# Antibody contacts at a LIM zinc-binding domain

The chosen site on this LIM zinc-binding domain-containing protein is chemically mixed, with acidic, basic, aromatic and cysteine side chains lying close together on strands, loops and helices. An antibody Fv must accommodate them all with its complementarity-determining regions (CDRs), balancing nonpolar packing against the cost of burying polar groups. All structures and binding effects described here come from model predictions, and none is an experimental finding.

Target sequence: MCEICHSSPCLSRCPNAPEPPSIGRCKFCGEDIQVGEEYFEYDGKKYHEECFADCAVNLLIEIGAELKTAEEEVPDYDPYDD

Starting Fv: VH: QVQLQESGAEVMKPGASVKISCKATGYTITDAAMEWVKQRPGHGLEWIGEIDIKYRELYYNEKFKGKATFTADTSSNTAYMQLSSLTSEDSAVYYCARQIRSDSYWGQGTTLTVSS VL: DIELTQSPATLSVTPGDSVSLSCRASQSVNFPLHWYQQKSHESPRLLIKYVDELESGIPSRFSGSGSGTDFTLSINSVETEDFGMYFCQQTLFLPYTFGGGTKLEIK

Predicted starting complex, target first:
């Protein structure tokens, strides 16, 4: 029985609790990606699913998509129109 | 209390190499990535790269590939950056910094002067 | 590389004034945009992380805002201890980059 949390096995917040398994570090937030969590992998970098959503537009731009603003076209005078 | 303590100021000749240390206390260097930053007047702050010891990942800014080499010694809880083939453009203050998470910690800086 | 352009280069104010410092990115940076303060002969100190999250121990007179390419650090009622250099940093894509800085100085 743990001397700190008085449980066996230790409670998850106990300082004597074993560290949960992890497979990598999220490139966005810097925290571990635990076994069972969803994550994206792009260009060898791992991102928590929720962190990747925060950078998805930027990722599209990085791979060549263009972010544009819709603008009104200025009417062009064409001498061949009515 | 988390602290990053860097090695002392260095005066070096062109062509030499130098190894800057960054000793962590208050946390284990495998628990977060460690970043290295260069600061000199007129060039601001430049990210040199990062080492993630737990996952054995190294990332270098392309500008510093071949210049900087990151290593670490987990038994002494110390990260290192070696700078090779020194020139006057390497004269700067060099920081180690723990990757931003819930908090932020920077070393005090190591001043490197490269002079003939 | 994502270039961060800070303006103005220098901002001269009297204690008690409220100020805004600008950081503009060469391409969209969503949330991993951070602000640092650096006083003479000191290492940078993180003030704001992820655009608007105040770092623990930083006075509430500091705040951040912005999105896309335009970000602002605001200081409500500047105090004498606030004078120094301010930098923005993006950590969205490698290489991470910093802005050129804004010097906040006493008028």
């Amino acid at each position: 029985m743990c001397e700190i949390c008085h449980s066996s096995p230790c409670l998850s917040r106990c300082p004597n609790a074993p560290e949960p398994p992890s497979i990598g570090r999220c490139k966005f937030c810097g925290e571990d990606i635990q076994v069972g969590e969803e994550y994206f992998e792009y260009d060898g970098k791992k991102y928590h699913e929720e962190c990747f959503a925060d950078c998805a537009v930027n990722l599209l731009i990085e791979i060549g998509a263009e972010l544009k603003t819709a603008e009104e076209e200025v009417p062009d005078y064409d001498p061949y129109d009515d | 209390q988390v602290q990053l303590q860097e090695s002392g100021a260095e005066v070096m000749k062109p062509g030499a190499s130098v190894k800057i240390s960054c000793k962590a206390t208050g946390y284990t260097i495998t628990d977060a990535a460690m970043e290295w930053v260069k600061q000199r007047p007129g060039h601001g702050l430049e990210w040199i790269g990062e080492i993630d010891i737990k996952y054995r990942e190294l990332y270098y800014n392309e500008k510093f590939k071949g210049k900087a080499t990151f290593t670490a010694d987990t038994s002494s809880n110390t990260a290192y950056m070696q700078l090779s083939s020194l020139t006057s453009e390497d004269s700067a203050v060099y920081y180690c910094a723990r990757q931003i998470r819930s908090d932020s910690y920077w070393g005090q800086g190591t001043t490197l002067t490269v002079s003939s | 590389d994502i270039e961060l352009t800070q303006s103005p280069a220098t901002l001269s104010v009297t204690p008690g004034d409220s100020v805004s410092l600008s950081c503009r990115a060469s391409q969209s940076v969503n949330f991993p945009l951070h602000w640092y303060q650096q006083k003479s002969h000191e290492s940078p100190r993180l003030l704001i992380k992820y655009v608007d999250e105040l770092e623990s121990g930083i006075p509430s007179r500091f705040s951040g805002s912005g999105s896309g390419t335009d970000f602002t650090l605001s200081i409500n009622s500047v105090e004498t201890e606030d004078f120094g250099m301010y930098f923005c940093q993006q950590t969205l894509f490698l290489p991470y980059t910093f802005g050129g800085g804004t010097k906040l100085e006493i008028k």

Numbering is sequential along each chain. Antibody residues are marked HC (heavy chain) or LC (light chain), and unmarked residues belong to the target. Each mutant is built on and compared with the template, the best design up to that point. The first template is the starting Fv, for which no reliable binding pose emerges.

## The heavy- and light-chain loops

With LC Tyr96Phe installed, the Fv is predicted to be a roughly equivalent binder. The mutation removes a hydroxyl from CDR-L3 and keeps the ring. Neither version docks convincingly, so the comparison says little about that hydroxyl, and the template is unchanged.

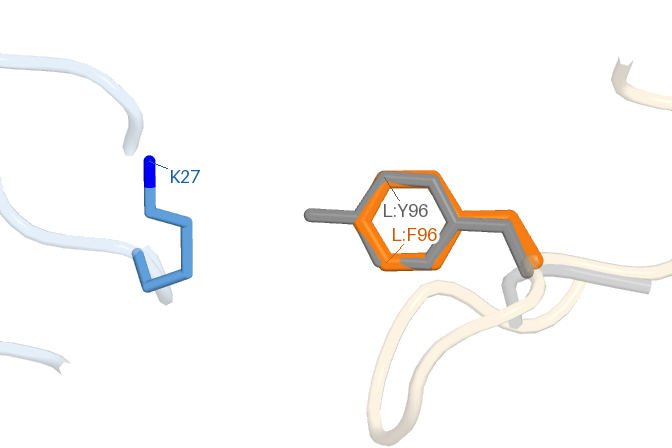
LC Tyr96Phe and target Lys27, with the old side chain in gray, the new one in orange and the target in blue. Throughout, dashed lines are the polar contacts of just the one model drawn; the text goes by what most predictions agree on, which may be fewer bonds.

HC Asp52Phe + Lys54Ile + Tyr59Arg weakens predicted binding. Hydrophobic side chains replace an acid and a base in CDR-H2, and a cation replaces an aromatic ring. The pose remains uncertain, leaving no contacts to explain the decline, and the mutations are discarded.

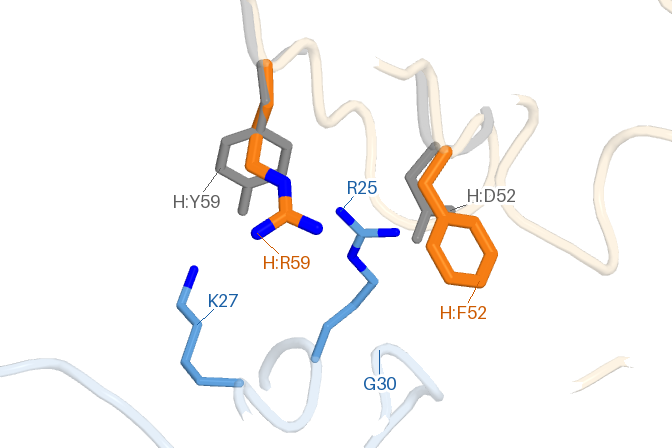
HC Tyr59Arg and Asp52Phe with target Arg25, Lys27 and Gly30, the old binder superposed on the new pose.

On this prediction, HC Ile100Arg + LC Pro32Phe + LC Phe93Leu would make binding stronger. A defined pose now appears. HC Arg100 in CDR-H3 lies against Gly30 and forms a salt bridge with Glu31. LC Phe32 in CDR-L1 meets the aromatic Tyr47 and Phe52, while LC Leu93 in CDR-L3 rests on Tyr42 and Asp43. Pairing charge with charge and ring with ring plausibly helps settle the orientation, although the individual contributions cannot be separated. This mutant becomes the template.

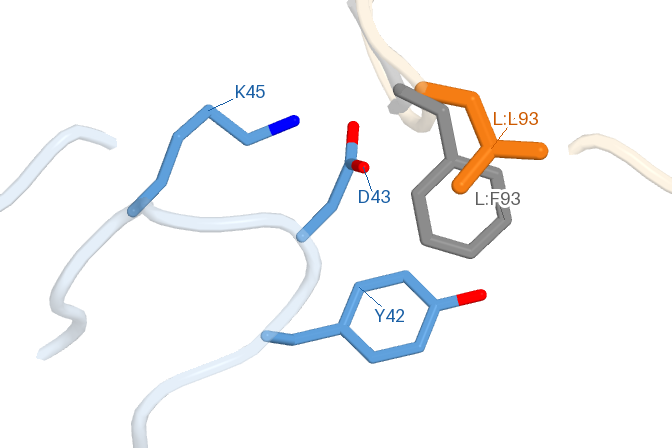
LC Phe93Leu with target Tyr42, Asp43 and Lys45, the old binder superposed on the new pose.

## The light chain and the helical face

With LC Phe31Ile + Leu93Tyr installed, the Fv is expected to be a superior binder. In CDR-L1, LC Phe31 touches Phe28, Cys55, Asn58 and Leu59; the smaller isoleucine gives up Leu59 and reaches Asp54. LC Tyr93 preserves the leucine's packing on Tyr42 and Asp43 and adds a hydrogen bond to Tyr42. That bond may contribute to the gain, but neither mutation is tested alone. Both are carried forward, despite the loss of a salt bridge between HC Glu57 and Lys27.

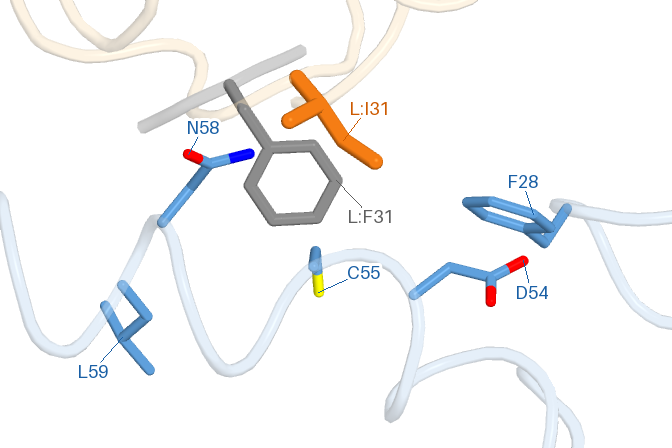
LC Phe31Ile with target Phe28, Asp54, Cys55, Asn58 and Leu59.

LC Ile31Lys + Tyr93Phe weakens binding in the model. LC Lys31 gains a salt bridge with Asp54 but loses the isoleucine's packing on Phe28, Cys55 and Asn58. LC Phe93, lacking the hydroxyl, leaves Tyr42 and Asp43 for Asn58, Leu59 and Glu62 as the pose shifts. The heavy chain gains contacts with Ser22 and Glu31, but HC Asp52 loses its salt bridge with Lys27, and HC Tyr55 its packing on Ser22 and hydrogen bond to the Gly24 backbone. The new contacts apparently fail to compensate, and the template stands.

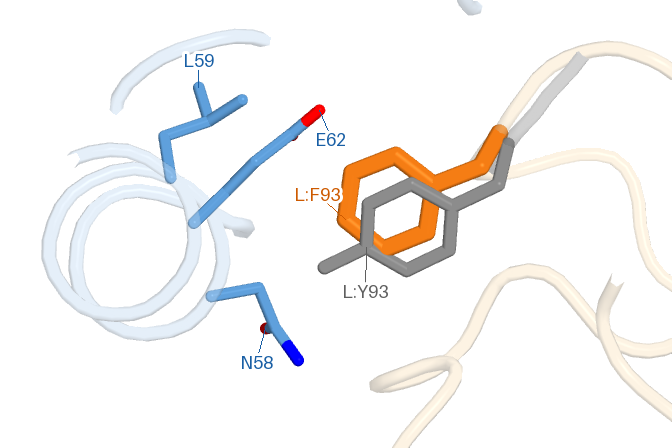
LC Tyr93Phe with target Asn58, Leu59 and Glu62, the old binder superposed on the new pose.

LC Asn30Tyr + Tyr50Leu is predicted to make binding much weaker. In the template, LC Asn30 sits against helical Cys55, and LC Tyr50 in CDR-L2 both packs on Phe28 and hydrogen-bonds to its backbone. Leucine cannot supply that bond, and a tyrosine may crowd the helix. Either could explain why the mutant has no dependable pose, and neither is kept.

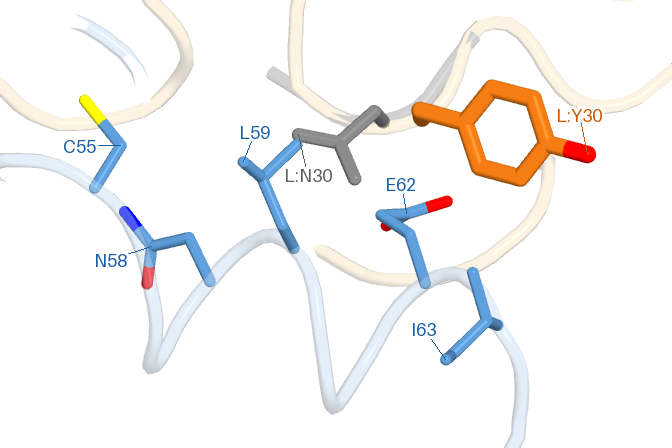
LC Asn30Tyr with target Cys55, Asn58, Leu59, Glu62 and Ile63.

With HC Ala32Trp + LC Ser28Asn + LC Asn30Met installed, the modelled Fv is about an equivalent binder. In CDR-H1, HC Ala32 only grazes Arg25, whereas the tryptophan covers Gly30 and Glu31. LC Met30 extends the Cys55 contact to Phe52 and Ala56. However, LC Asn28 merely touches Glu62, where the serine makes a hydrogen bond. HC Arg100 also loses Gly30 and its salt bridge with Glu31, and HC Asp52 its bridge with Lys27. Added packing seems to offset lost polar contacts, and the template is retained.

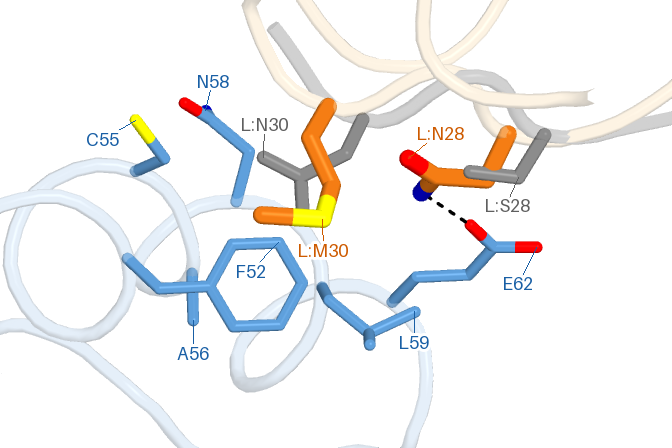
LC Asn30Met and Ser28Asn with target Phe52, Cys55, Ala56, Asn58, Leu59 and Glu62.

## The strands, turns and helix edge

HC Asp52Asn + LC Ser28Asp + LC Leu94Phe greatly weakens predicted binding, and no reliable pose remains. The template's HC Asp52 packs on Arg25 and forms salt bridges with Arg25 and Lys27, which a neutral amide cannot reproduce. LC Asp28 puts an acid in place of a hydrogen-bond partner of Glu62. LC Leu94 bonds to Asp43 through its backbone and packs on Lys45, an arrangement that a larger ring might disturb. Any of these could be responsible, and all are dropped.

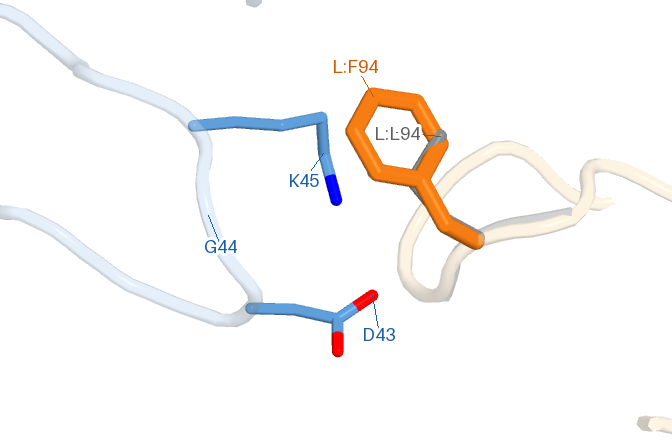
LC Leu94Phe with target Asp43, Gly44 and Lys45, the mutant superposed on the template's pose.

On this prediction, LC Tyr93Trp would make binding weaker. The template's packing on Tyr42 and Asp43 and hydrogen bond to Tyr42 give way to an uncertain pose. An indole is bulkier than a phenol and places its donor differently, so aromatic character alone appears insufficient here. The tyrosine stays.

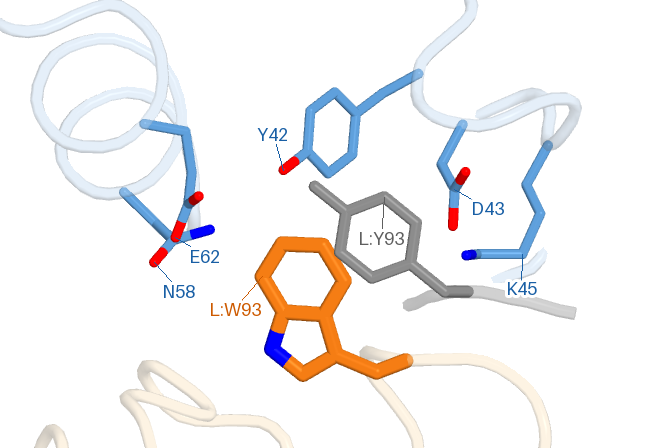
LC Tyr93Trp with target Tyr42, Asp43, Lys45, Asn58 and Glu62.

With HC Asp52Leu + LC Asn30Met installed, the Fv is expected to be a far inferior binder. Leucine offers no charge to Arg25 and Lys27, methionine replaces the asparagine beside Cys55, and the model no longer places the Fv with confidence. Because LC Met30 is tolerated in an earlier combination, suspicion falls on the missing HC carboxylate, although that remains an inference. The template is unchanged.

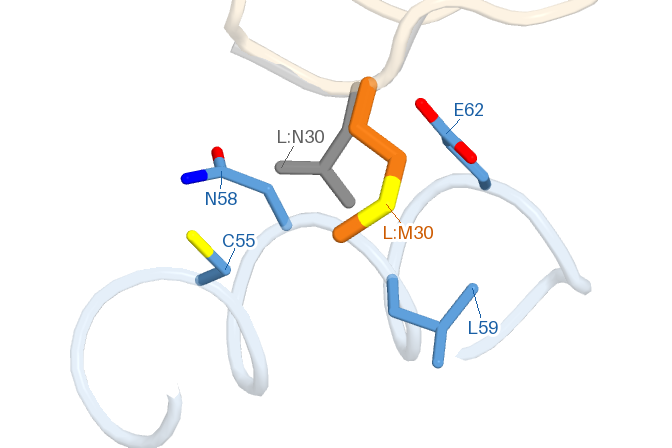
LC Asn30Met with target Cys55, Asn58, Leu59 and Glu62.

HC Tyr55Ser + LC Tyr96Arg sharply weakens computed binding and leaves the pose unresolved. HC Tyr55 in CDR-H2 lies along Ser22, Ile23, Gly24 and Arg25, hydrogen-bonding to Ser22, Asp32 and the Gly24 backbone. Serine keeps a hydroxyl but has neither the reach nor the flat surface. LC Tyr96 packs on Lys45, where arginine would bring like charges together. Both changes are plausibly costly, and both are rejected.

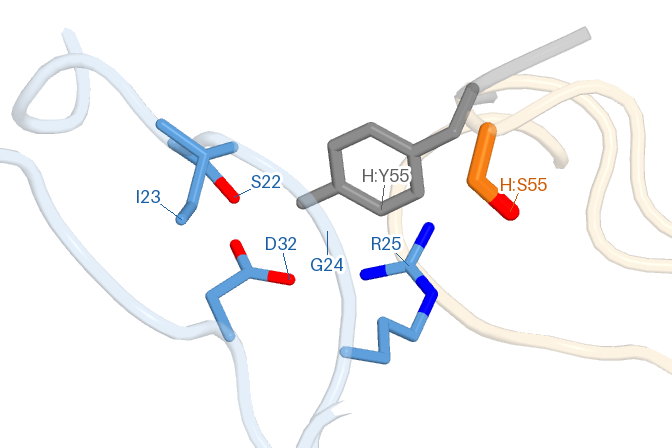
HC Tyr55Ser with target Ser22, Ile23, Gly24, Arg25 and Asp32.

LC Ser28Glu would, by this model, make binding weaker. The serine's hydrogen bond to Glu62 is replaced by close contact between carboxylates, which probably repel. HC Asp52 also loses its salt bridge with Lys27, and LC Ile31 its contact with Asn58. The serine is retained.

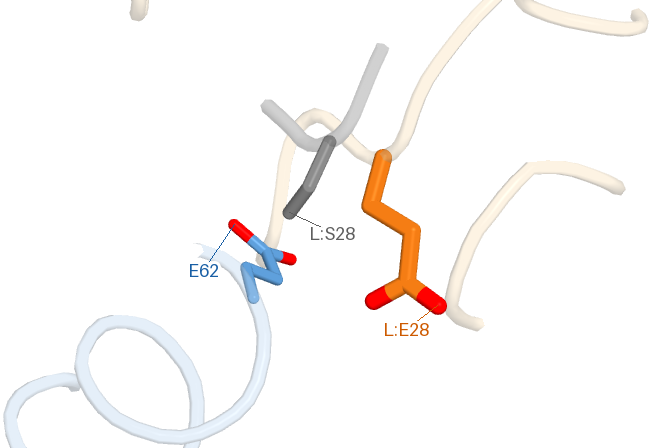
LC Ser28Glu with target Glu62.

With LC Leu92Asp + Leu94Gln installed, the Fv is predicted to be an essentially equivalent binder. In CDR-L3, LC Asp92 approaches the like-charged Glu62 and loses the leucine's packing on Tyr42 and backbone bond to Lys45. LC Gln94 keeps no persistent contact, relinquishing Asp43 and Lys45. Salt bridges from HC Glu50 and HC Asp52 to Lys27, and from HC Glu57 to Lys46, also disappear. HC Lys54 gains contacts with Ser22 and Asp32, and HC Arg100 packs on Glu31, but the contacts do not readily explain so little net change. The template stands.

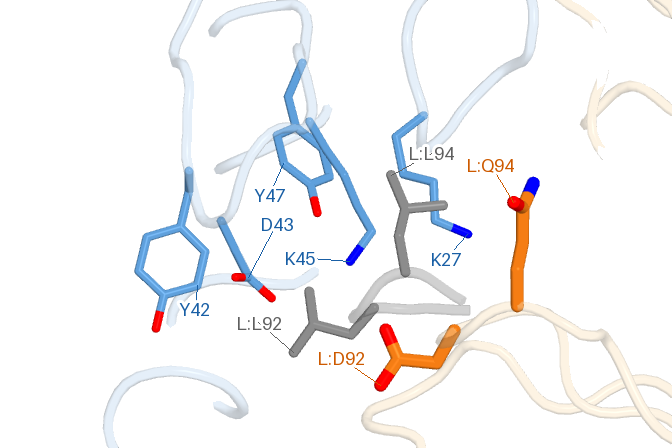
LC Leu92Asp and Leu94Gln with target Lys27, Tyr42, Asp43, Lys45 and Tyr47.

## The Phe28 loop and adjacent helix

HC Arg101Phe + LC Asp52Asn improves predicted binding. In CDR-H3, HC Phe101 keeps the arginine's packing on Phe28 and Cys29, gives up a salt bridge with Asp54 and gains a backbone-to-backbone hydrogen bond with Cys29. HC Glu57 recovers its bridge with Lys27. A ring may suit this nonpolar patch better than a flexible cation. Position 52 of the LC, in CDR-L2, makes no steady contact in either form, but an indirect effect of removing its charge cannot be excluded. Both mutations enter the template.

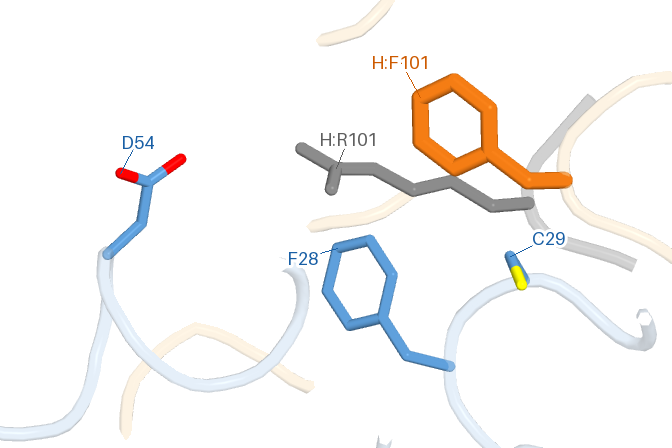
HC Arg101Phe with target Phe28, Cys29 and Asp54.

On this prediction, LC Asn30Asp would make binding stronger. In the current template, the asparagine only brushes Cys55, Asn58, Leu59 and Glu62. The similarly sized aspartate packs on Cys55 and Asn58 and hydrogen-bonds to Asn58, probably because a carboxylate is a good acceptor for that amide. LC Leu92 gains contact with Phe52 and Cys55, while LC Ile31 loses Cys55. The mutation is kept.

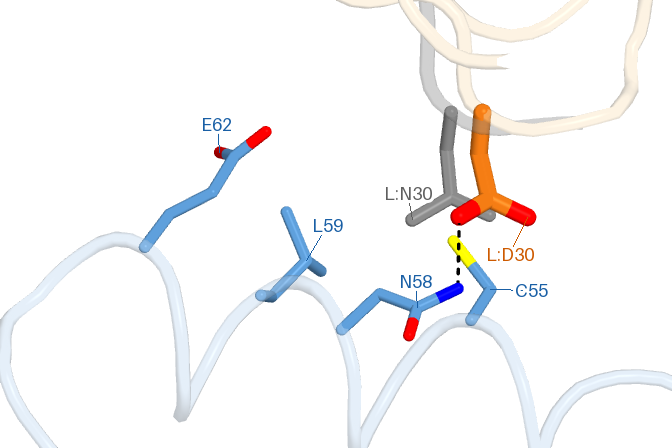
LC Asn30Asp with target Cys55, Asn58, Leu59 and Glu62.

## The interface as a whole

This last mutant is the best design overall, with a confidently modelled interface and far better predicted binding than the starting Fv. It carries HC Ile100Arg + Arg101Phe and LC Asn30Asp + Phe31Ile + Pro32Phe + Asp52Asn + Phe93Tyr.

Final Fv: VH: QVQLQESGAEVMKPGASVKISCKATGYTITDAAMEWVKQRPGHGLEWIGEIDIKYRELYYNEKFKGKATFTADTSSNTAYMQLSSLTSEDSAVYYCARQRFSDSYWGQGTTLTVSS VL: DIELTQSPATLSVTPGDSVSLSCRASQSVDIFLHWYQQKSHESPRLLIKYVNELESGIPSRFSGSGSGTDFTLSINSVETEDFGMYFCQQTLYLPYTFGGGTKLEIK

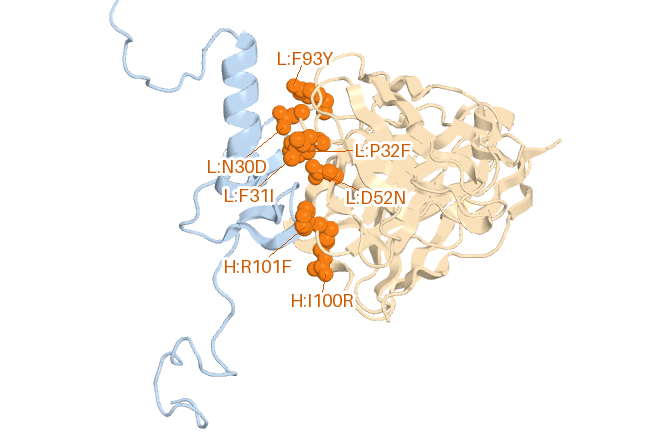
The final complex, with the target in pale blue, the Fv in pale orange and side chains that differ from the start as orange spheres.

The predictions favor complementary charges on the heavy chain. Acids at HC positions 50, 52 and 57 surround Lys27, with HC Asp52 also reaching Arg25 and HC Glu57 reaching Lys46. HC Lys54 and HC Arg100 pair with Asp32 and Glu31, respectively.

The nonpolar surface formed by Phe28, Cys29, Tyr47, Phe52 and Cys55 is matched by hydrophobic side chains, chiefly HC Phe101, LC Phe32 and LC Leu92. Tyrosine is favored where packing and hydrogen bonding coincide, at HC 55, LC 50 and LC 93. Small polar residues suit the helix, with LC Asp30 facing Asn58 and LC Ser28 facing Glu62.

The clearest changes to avoid, each tested alone, are glutamate at LC 28 and tryptophan at LC 93. Replacing HC Asp52, HC Tyr55 or LC Tyr50 also accompanies weaker predicted binding in every case, though only in combination with other mutations.